Notebook: single swaps in a nanobody against an HD domain-containing protein

The target is an HD domain-containing protein from Chloroflexota; the chain modelled here may be only one domain of it.

Target sequence: MIQGKKRDPDTMRAYEAVMASELAEVDKVKEAFKLVTDFFLLHSEHEIEVLRAMSDRENLVKEQIKASTIRSMQGILADAYRQATGRKAWDE

Starting nanobody, the first baseline: EVQLVESGGGLVQAGGSLRLSCAASGSISNLFIMGWYRQAPGKQRVVVASIMSNGSTAYSNSVKGRFTISRDNAKNTVYLQMNSLKPEDTAVYYCWLYLYSPRSYWGQGTQVTVSS

This is the structural model for those sequences.
């Protein structure tokens, strides 16, 4: 999930920009979560493509469950954010 | 695919002003962050200023109070107004965009030279 040694430069730049900004603290947390989980989803979608091409059924299912779980957590945060703030967590 | 058009660099005397602009076009519907980085000779590229889609800004300590970042969301253009320029501001300035997709893009860079 979160690994302090493995860093995507683009994700880190966006993360630093969010943390340095005037955003309210709740919005910094929400955006930071989105940035990191979007990176993990992108990586997982790529792995799914590779595993499908290799016909590796067992590892494909495991990776699909991982991606689905990450999307569910994003949905849970988005719902909580909307209930707490009255606003949509992310556009589109 | 995203296209960036940067402009506004040049040579200026210390104490002077310049305005940089960077216009984005193409597949930019998810555009979250626009910003400026700079790279002085022999140094790493570092953040100067950034602006969120909602208008929230951030500045490096070395430019606070002298530089102002702004964006025109209708034109998808970011501006950097640079006032009270110092020789230490001499660098190549790069426009940087971050989209939620998640992808980022760099401009080609524009030279800013501040003479004493």
């Amino acid at each position: 999930m979160i690994q302090g040694k493995k860093r995507d430069p683009d994700t880190m730049r966006a993360y630093e920009a969010v943390m340095a900004s005037e955003l309210a603290e709740v919005d910094k947390v929400k955006e930071a979560f989105k940035l990191v989980t979007d990176f993990f989803l992108l990586h997982s979608e790529h792995e799914i493509e590779v595993l499908r091409a290799m016909s590796d059924r067992e590892n494909l299912v495991k990776e699909q469950i991982k991606a689905s779980t990450i999307r569910s957590m994003q949905g849970i945060l988005a719902d909580a954010y909307r209930q707490a703030t009255g606003r949509k967590a992310w556009d589109e | 695919e995203v296209q960036l058009v940067e402009s506004g660099g040049g040579l200026v005397q210390a104490g002077g002003s310049l305005r940089l602009s960077c216009a984005a076009s193409g597949s930019i519907s998810n555009l979250f962050i626009m910003g400026w980085y700079r790279q002085a000779p022999g140094k790493q590229r570092v953040v100067v200023a950034s602006i969120m889609s909602n208008g929230s800004t951030a500045y490096s300590n070395s430019v606070k109070g002298r530089f102002t970042i702004s964006r025109d969301n209708a034109k998808n253009t970011v501006y950097l107004q640079m006032n009270s320029l110092k020789p230490e501001d001499t660098a190549v300035y790069y426009c940087w965009l971050y989209l939620y997709s998640p992808r980022s893009y760099w401009g080609q860079g524009t030279q800013v030279t501040v003479s004493s």

Structures and binding effects alike are computed here, not measured. Residue numbers simply count along each chain and follow no antibody numbering scheme.

1. The first variant carries the swap phenylalanine 32 to histidine, in CDR1 of the binder. In the baseline, Phe32 lies against Val18 and Glu31, both on target helices. Per the model, phenylalanine 32 to histidine probably lowers affinity for the target, and by a large margin. The baseline stays. The model cannot settle on a placement for the variant, so there are no new contacts to read. A likely reason is that histidine's more polar ring is a poorer partner for Val18 than phenylalanine's.

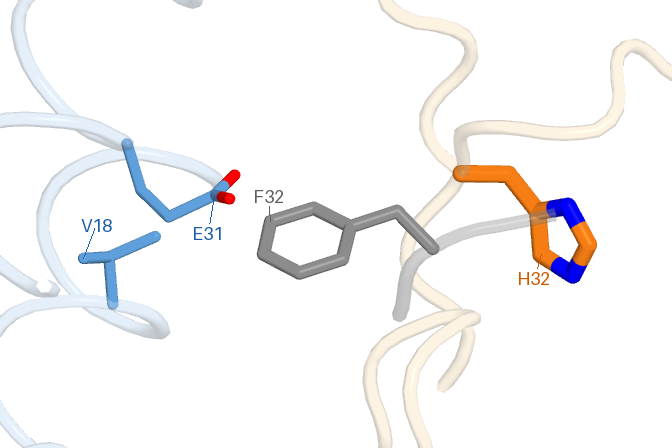
Phenylalanine 32 to histidine, with the old side chain in gray, the new one in orange and target residues Val18 and Glu31 in blue. Dashes in these pictures mark polar contacts in a single prediction; the discussion ignores those that don't recur across predictions.

2. The next swap is tyrosine 98 to threonine, in CDR3. Tyr98 rests on Ala14 and Leu35, two apolar residues on target helices. When threonine 98 is introduced into the baseline, predicted binding to the target is much weakened, and the baseline is kept. No trustworthy bound arrangement comes out of the model. Threonine is small and has no ring, so it probably cannot cover the apolar surface that tyrosine covers.

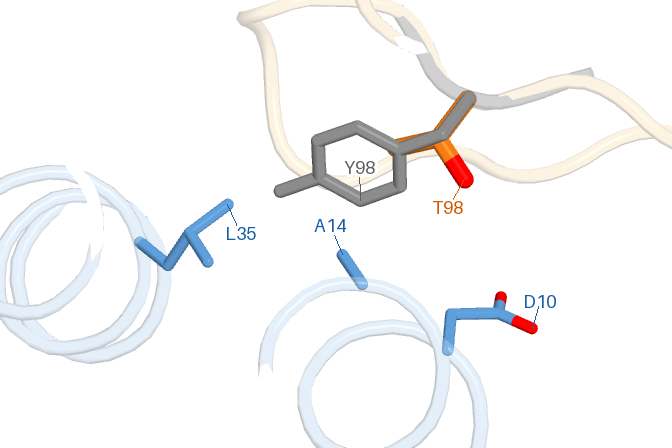
Tyrosine 98 to threonine, the variant laid onto the earlier design's pose, with target residues Asp10, Ala14 and Leu35.

3. Here the swap is proline 102 to phenylalanine, further along CDR3. Pro102 sits against Asp38 and Leu42 on a target helix. Following this swap, the target is predicted to be bound far worse than by the baseline, which therefore stands. The variant's position on the target is left unresolved. Phenylalanine is much bulkier than proline, and the likely trouble is that this spot has no room for it.

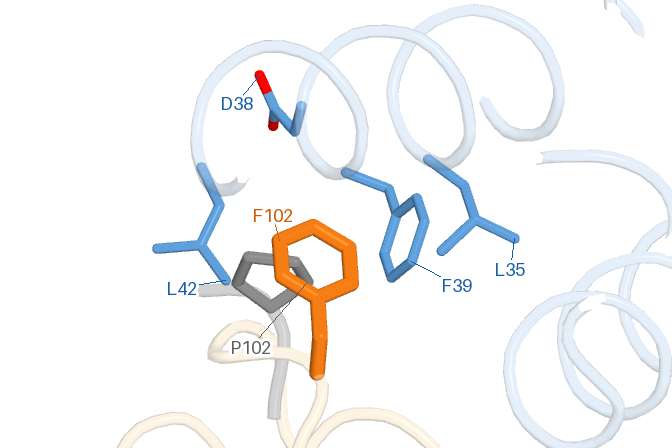
Proline 102 to phenylalanine, with target residues Leu35, Asp38, Phe39 and Leu42.

4. This variant takes asparagine 54 to phenylalanine, in CDR2. Asn54 is at the margin of the interface, with only a faint contact to Leu23 in a target loop. The phenylalanine 54 variant shows much poorer predicted binding, and the baseline is unchanged. The model gives no reliable pose. The old residue did so little that lost contacts do not explain a drop of this size; the added bulk may be to blame, but that is a guess.

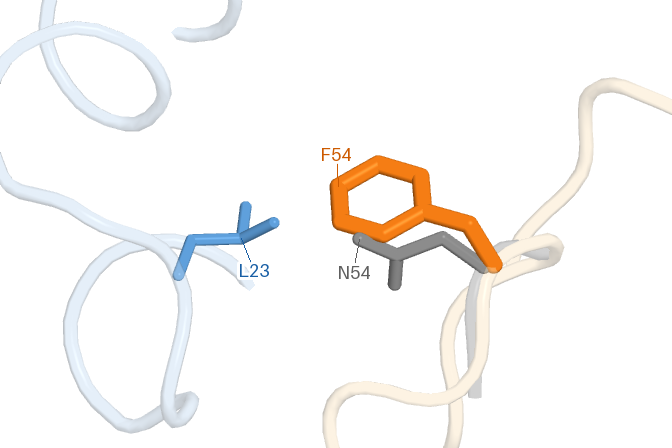
Asparagine 54 to phenylalanine, the variant laid onto the earlier design's pose, with target residue Leu23.

5. The swap is proline 102 to glycine. As before, the baseline's Pro102 touches Asp38 and Leu42 of the target. Bottom line on proline 102 to glycine: far poorer binding, as predicted, and the baseline carries on. Again the model does not commit to a binding arrangement. Glycine has no side chain, so it probably gives up the apolar contact with Leu42, and it also makes the loop more flexible.

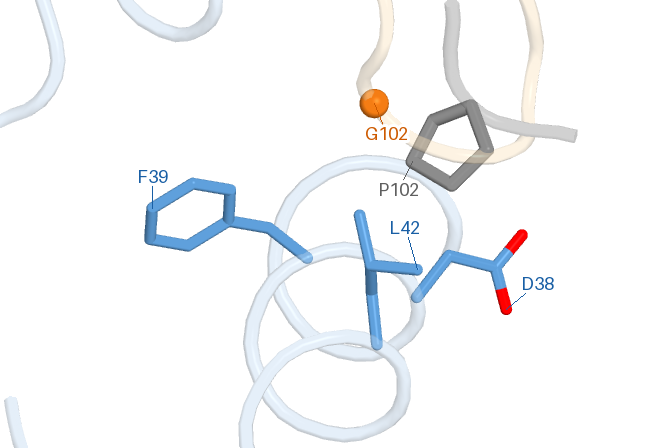
Proline 102 to glycine, with target residues Asp38, Phe39 and Leu42.

6. Now tyrosine 100 goes to phenylalanine, in CDR3. Tyr100 hydrogen-bonds with Glu31 and also lies against Glu31 and Lys34, all on the target's helical face. Per the model, tyrosine 100 to phenylalanine probably lowers affinity for the target, and the baseline holds. Phe100 makes only slight contact with Glu31 and Asp38, and the binder's Met52 loses its contact with Ala17. The swap removes just a hydroxyl, so the lost hydrogen bond to Glu31 is the likely cause.

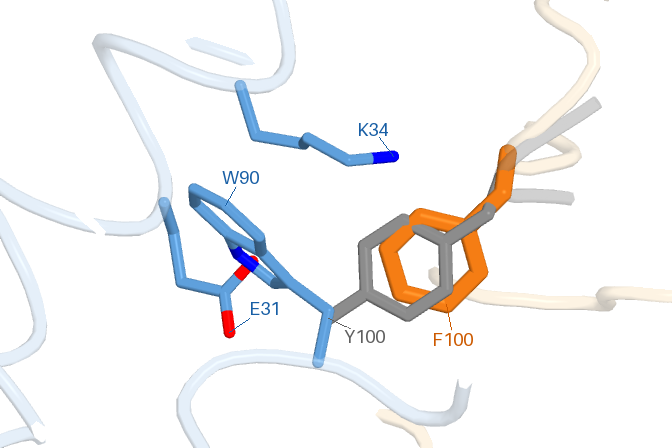
Tyrosine 100 to phenylalanine, with target residues Glu31, Lys34 and Trp90.

7. The swap is tyrosine 98 to arginine. In the baseline, Tyr98 covers Ala14 and Leu35 of the target. When arginine 98 is introduced into the baseline, predicted binding is weakened severely, and the baseline remains. The model offers no dependable placement. Arginine is long enough to reach across the site, but its charge is probably a poor match for an alanine and a leucine.

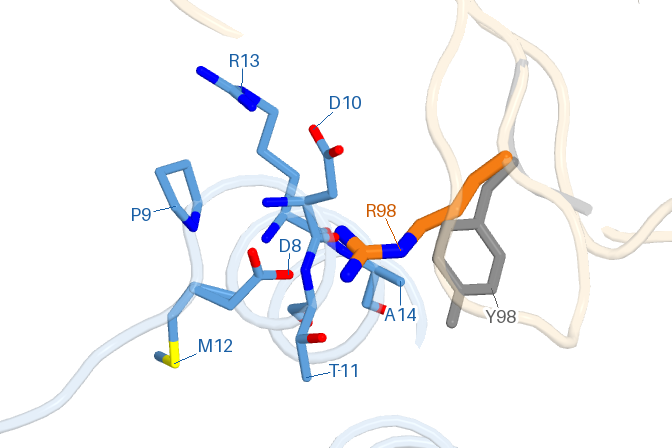
Tyrosine 98 to arginine, the variant laid onto the earlier design's pose, with target residues from Asp8 to Ala14.

8. This variant changes serine 50 to tyrosine, at the start of CDR2. Ser50 makes only glancing contact with Ala17 on a target helix. Following serine 50 to tyrosine, the target is predicted to be bound worse than by the baseline, which is retained. Tyr50 does gain firmer contact with Ala17, but the binder's Met52 loses Val18 and Leu23. The larger ring probably crowds its neighbor, costing more than it brings.

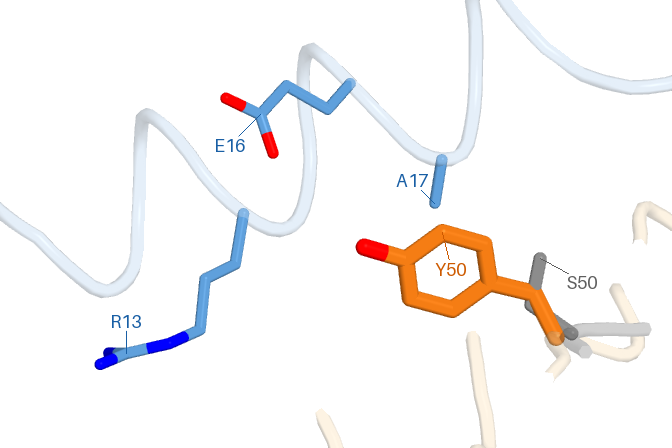
Serine 50 to tyrosine, with target residues Arg13, Glu16 and Ala17.

9. Serine 104 goes to arginine, near the end of CDR3. Ser104 hydrogen-bonds with Asp10 of the target and sits close against it. The arginine 104 variant shows far poorer predicted binding, so the baseline stays in place. No pose can be relied on. Opposite charges might be expected to favor arginine beside Asp10; that they do not help here suggests the side chain is too large for the space serine fills.

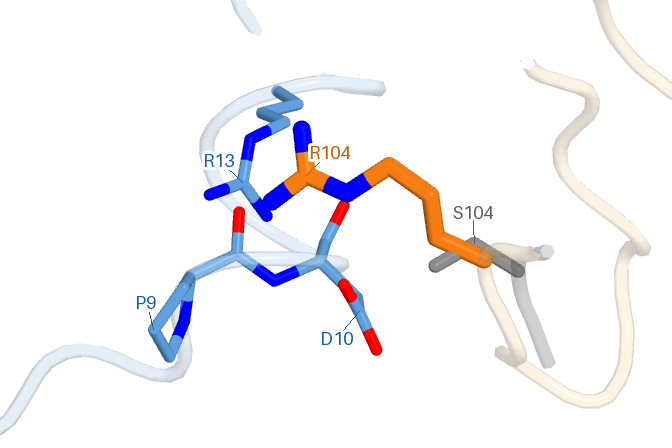
Serine 104 to arginine, the variant laid onto the earlier design's pose, with target residues Pro9, Asp10 and Arg13.

10. At the same position, serine 104 goes to histidine. The starting contact is again Ser104 with the target's Asp10, hydrogen bond included. Bottom line on serine 104 to histidine: much poorer binding, by prediction, and no change of baseline. The model fails to place this variant with confidence too. Histidine can also form hydrogen bonds, so its greater size is the likelier problem.

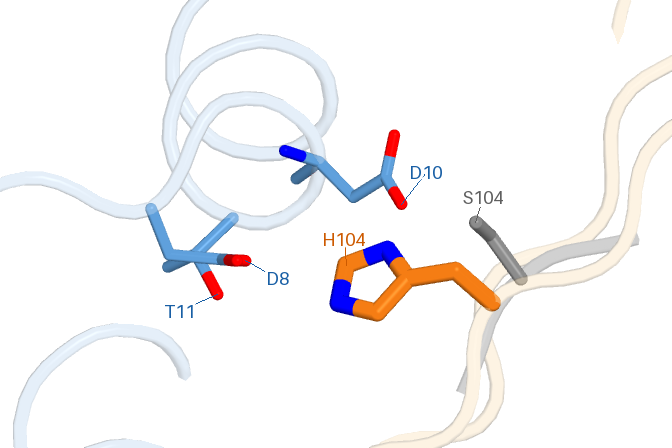
Serine 104 to histidine, with target residues Asp8, Asp10 and Thr11.

11. The swap is alanine 58 to isoleucine, in CDR2. Ala58 lies against Ala20, near the end of a target helix. Per the model, alanine 58 to isoleucine probably lowers affinity for the target, and the baseline is kept. Ile58 touches more of the target, namely Ala17, Ala20 and Ser21. Meanwhile the binder's Ile33 loses Ala17 and its Ser56 loses Leu23. The extra bulk probably pushes neighboring contacts out of place.

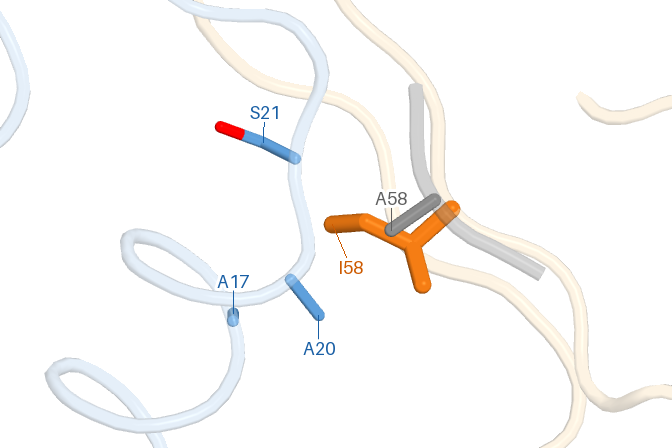
Alanine 58 to isoleucine, with target residues Ala17, Ala20 and Ser21.

12. Phenylalanine 32 goes to leucine, back in CDR1. The baseline's Phe32 covers Val18 and Glu31 of the target. When leucine 32 is introduced into the baseline, predicted binding is left essentially unchanged, and the baseline is not replaced. Leu32 has only light contact with Glu31 and Leu35, and the binder's Met52 loses Ala17. These losses would suggest a penalty that the prediction does not show; leucine's apolar character may be enough here.

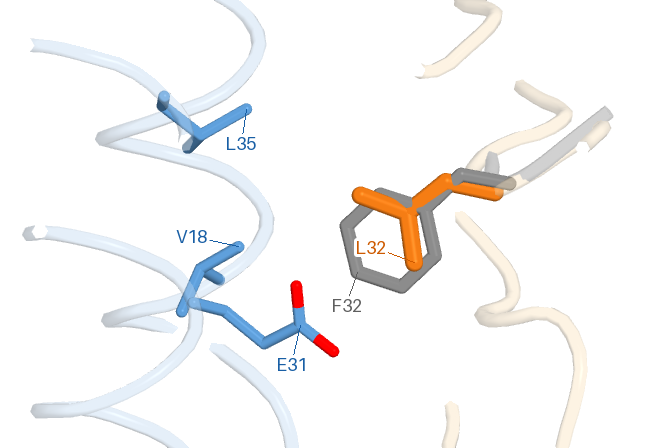
Phenylalanine 32 to leucine, with target residues Val18, Glu31 and Leu35.

13. This variant takes serine 56 to histidine, in CDR2. Ser56 nestles against Glu22 and Leu23, in a target loop. Following serine 56 to histidine, the target is predicted to be bound far worse than by the baseline, which continues. The model reaches no firm pose. A histidine near Glu22 is not an obvious mismatch, so size is the more likely obstacle at this close-set point.

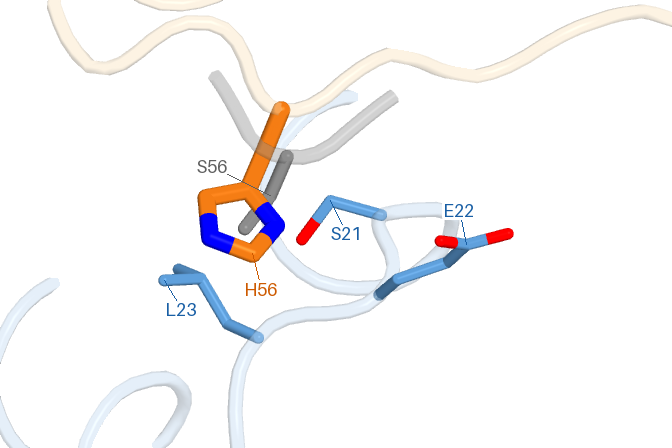
Serine 56 to histidine, with target residues Ser21, Glu22 and Leu23.

14. The swap is tyrosine 100 to arginine. In the baseline, Tyr100 hydrogen-bonds with the target's Glu31 and lies against Glu31 and Lys34. The arginine 100 variant shows better predicted binding and becomes the new baseline. Arg100 forms a salt bridge with Glu31, while the binder's Met52 loses Ala17. The pairing of positive with negative charge is the likely source of the gain.

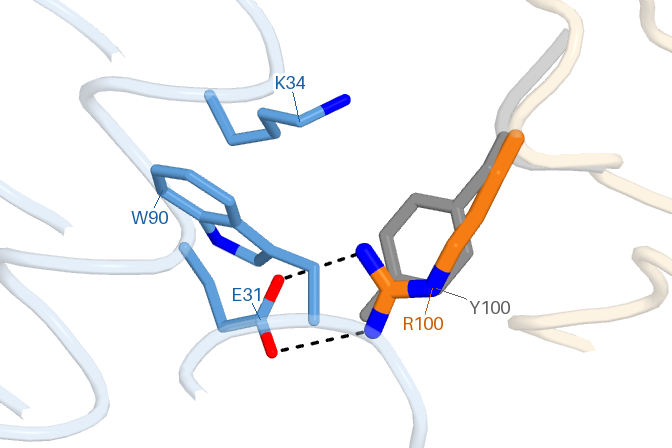
Tyrosine 100 to arginine, with target residues Glu31, Lys34 and Trp90.

15. On the baseline with Arg100, isoleucine 33 goes to tryptophan, in CDR1. Ile33 fits against Ala14 and Ala17, on a target helix. Bottom line on isoleucine 33 to tryptophan: far poorer binding, the model predicts, and the Arg100 baseline stands. The variant gets no convincing pose. Tryptophan is apolar enough for this surface, so its size is the probable fault.

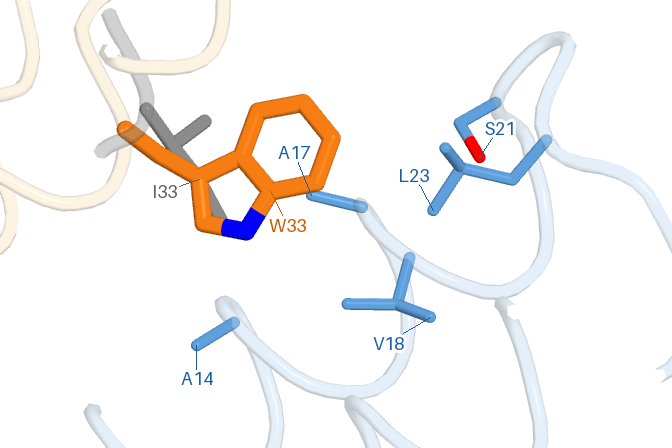
Isoleucine 33 to tryptophan, with target residues Ala14, Ala17, Val18, Ser21 and Leu23.

16. Methionine 52 goes to leucine, in CDR2. In the current baseline, Met52 lies against Val18 and Leu23 of the target. Per the model, methionine 52 to leucine probably boosts affinity for the target, and the variant, carrying Arg100 and Leu52, is the new baseline. Leu52 touches Ser21 and Leu23, while the binder's Ser56 loses Leu23. The contacts do not account for the gain; at most, leucine keeps an apolar side chain against Leu23.

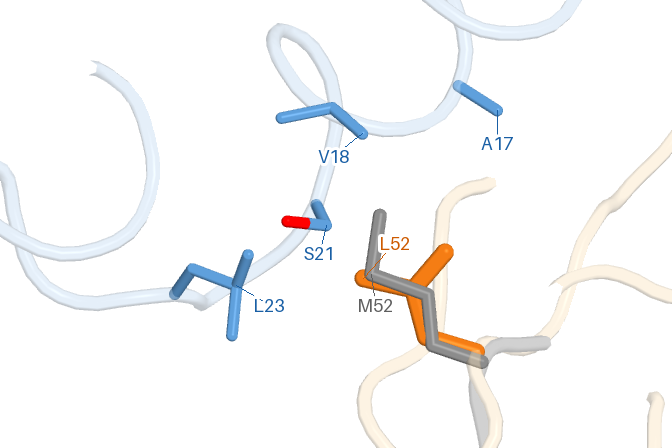
Methionine 52 to leucine, with target residues Ala17, Val18, Ser21 and Leu23.

17. The swap is tyrosine 98 to phenylalanine, tried on the baseline with Arg100 and Leu52. Tyr98 still covers the target's Ala14 and Leu35. When phenylalanine 98 is introduced into this baseline, predicted binding is left essentially unchanged, and the baseline stays. Phe98 keeps both contacts, which suggests that the ring matters here and the hydroxyl adds little.

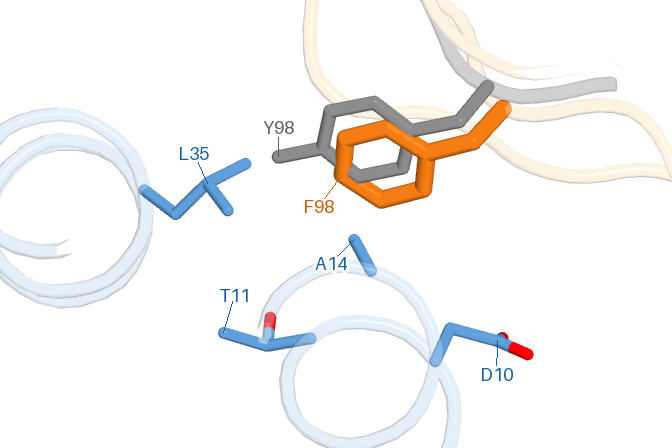
Tyrosine 98 to phenylalanine, with target residues Asp10, Thr11, Ala14 and Leu35.

The best design overall is the starting nanobody with tyrosine 100 to arginine and methionine 52 to leucine. It is predicted to bind far better than the start, though the model is only moderately confident of its interface.

Final nanobody: EVQLVESGGGLVQAGGSLRLSCAASGSISNLFIMGWYRQAPGKQRVVVASILSNGSTAYSNSVKGRFTISRDNAKNTVYLQMNSLKPEDTAVYYCWLYLRSPRSYWGQGTQVTVSS

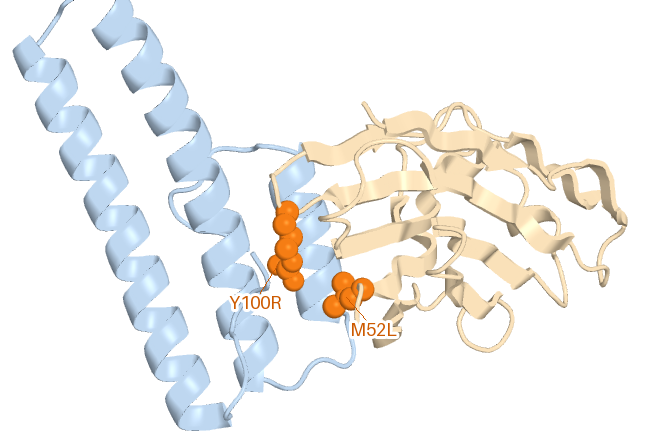
The whole final complex, target in pale blue and binder in pale orange, with the side chains that differ from the start as orange spheres.

What the predictions favor for this target is a mostly apolar CDR surface against its helices, with a few well-placed polar contacts. Position 98 calls for an aromatic ring over Ala14 and Leu35: tyrosine and phenylalanine serve equally, threonine and arginine do not. Position 32 accepts phenylalanine or leucine but not histidine, so an apolar side chain seems the safer choice. Position 100 faces Glu31 and favors a partner for that acid, with arginine ahead of tyrosine and tyrosine ahead of phenylalanine. At position 52 leucine is preferred to methionine, for reasons the contacts leave open.

Elsewhere the fit looks tight. Proline 102, beside Asp38 and Leu42, tolerates neither phenylalanine nor glycine. Serine 104 is best left small next to Asp10, since even a positively charged arginine fails there. Larger side chains also cost predicted binding at positions 33, 50, 54, 56 and 58, although only one replacement was tried at each. The thing to avoid, then, is adding bulk to gain contact: at 50 and 58 the new side chain touches more of the target while its neighbors lose their hold.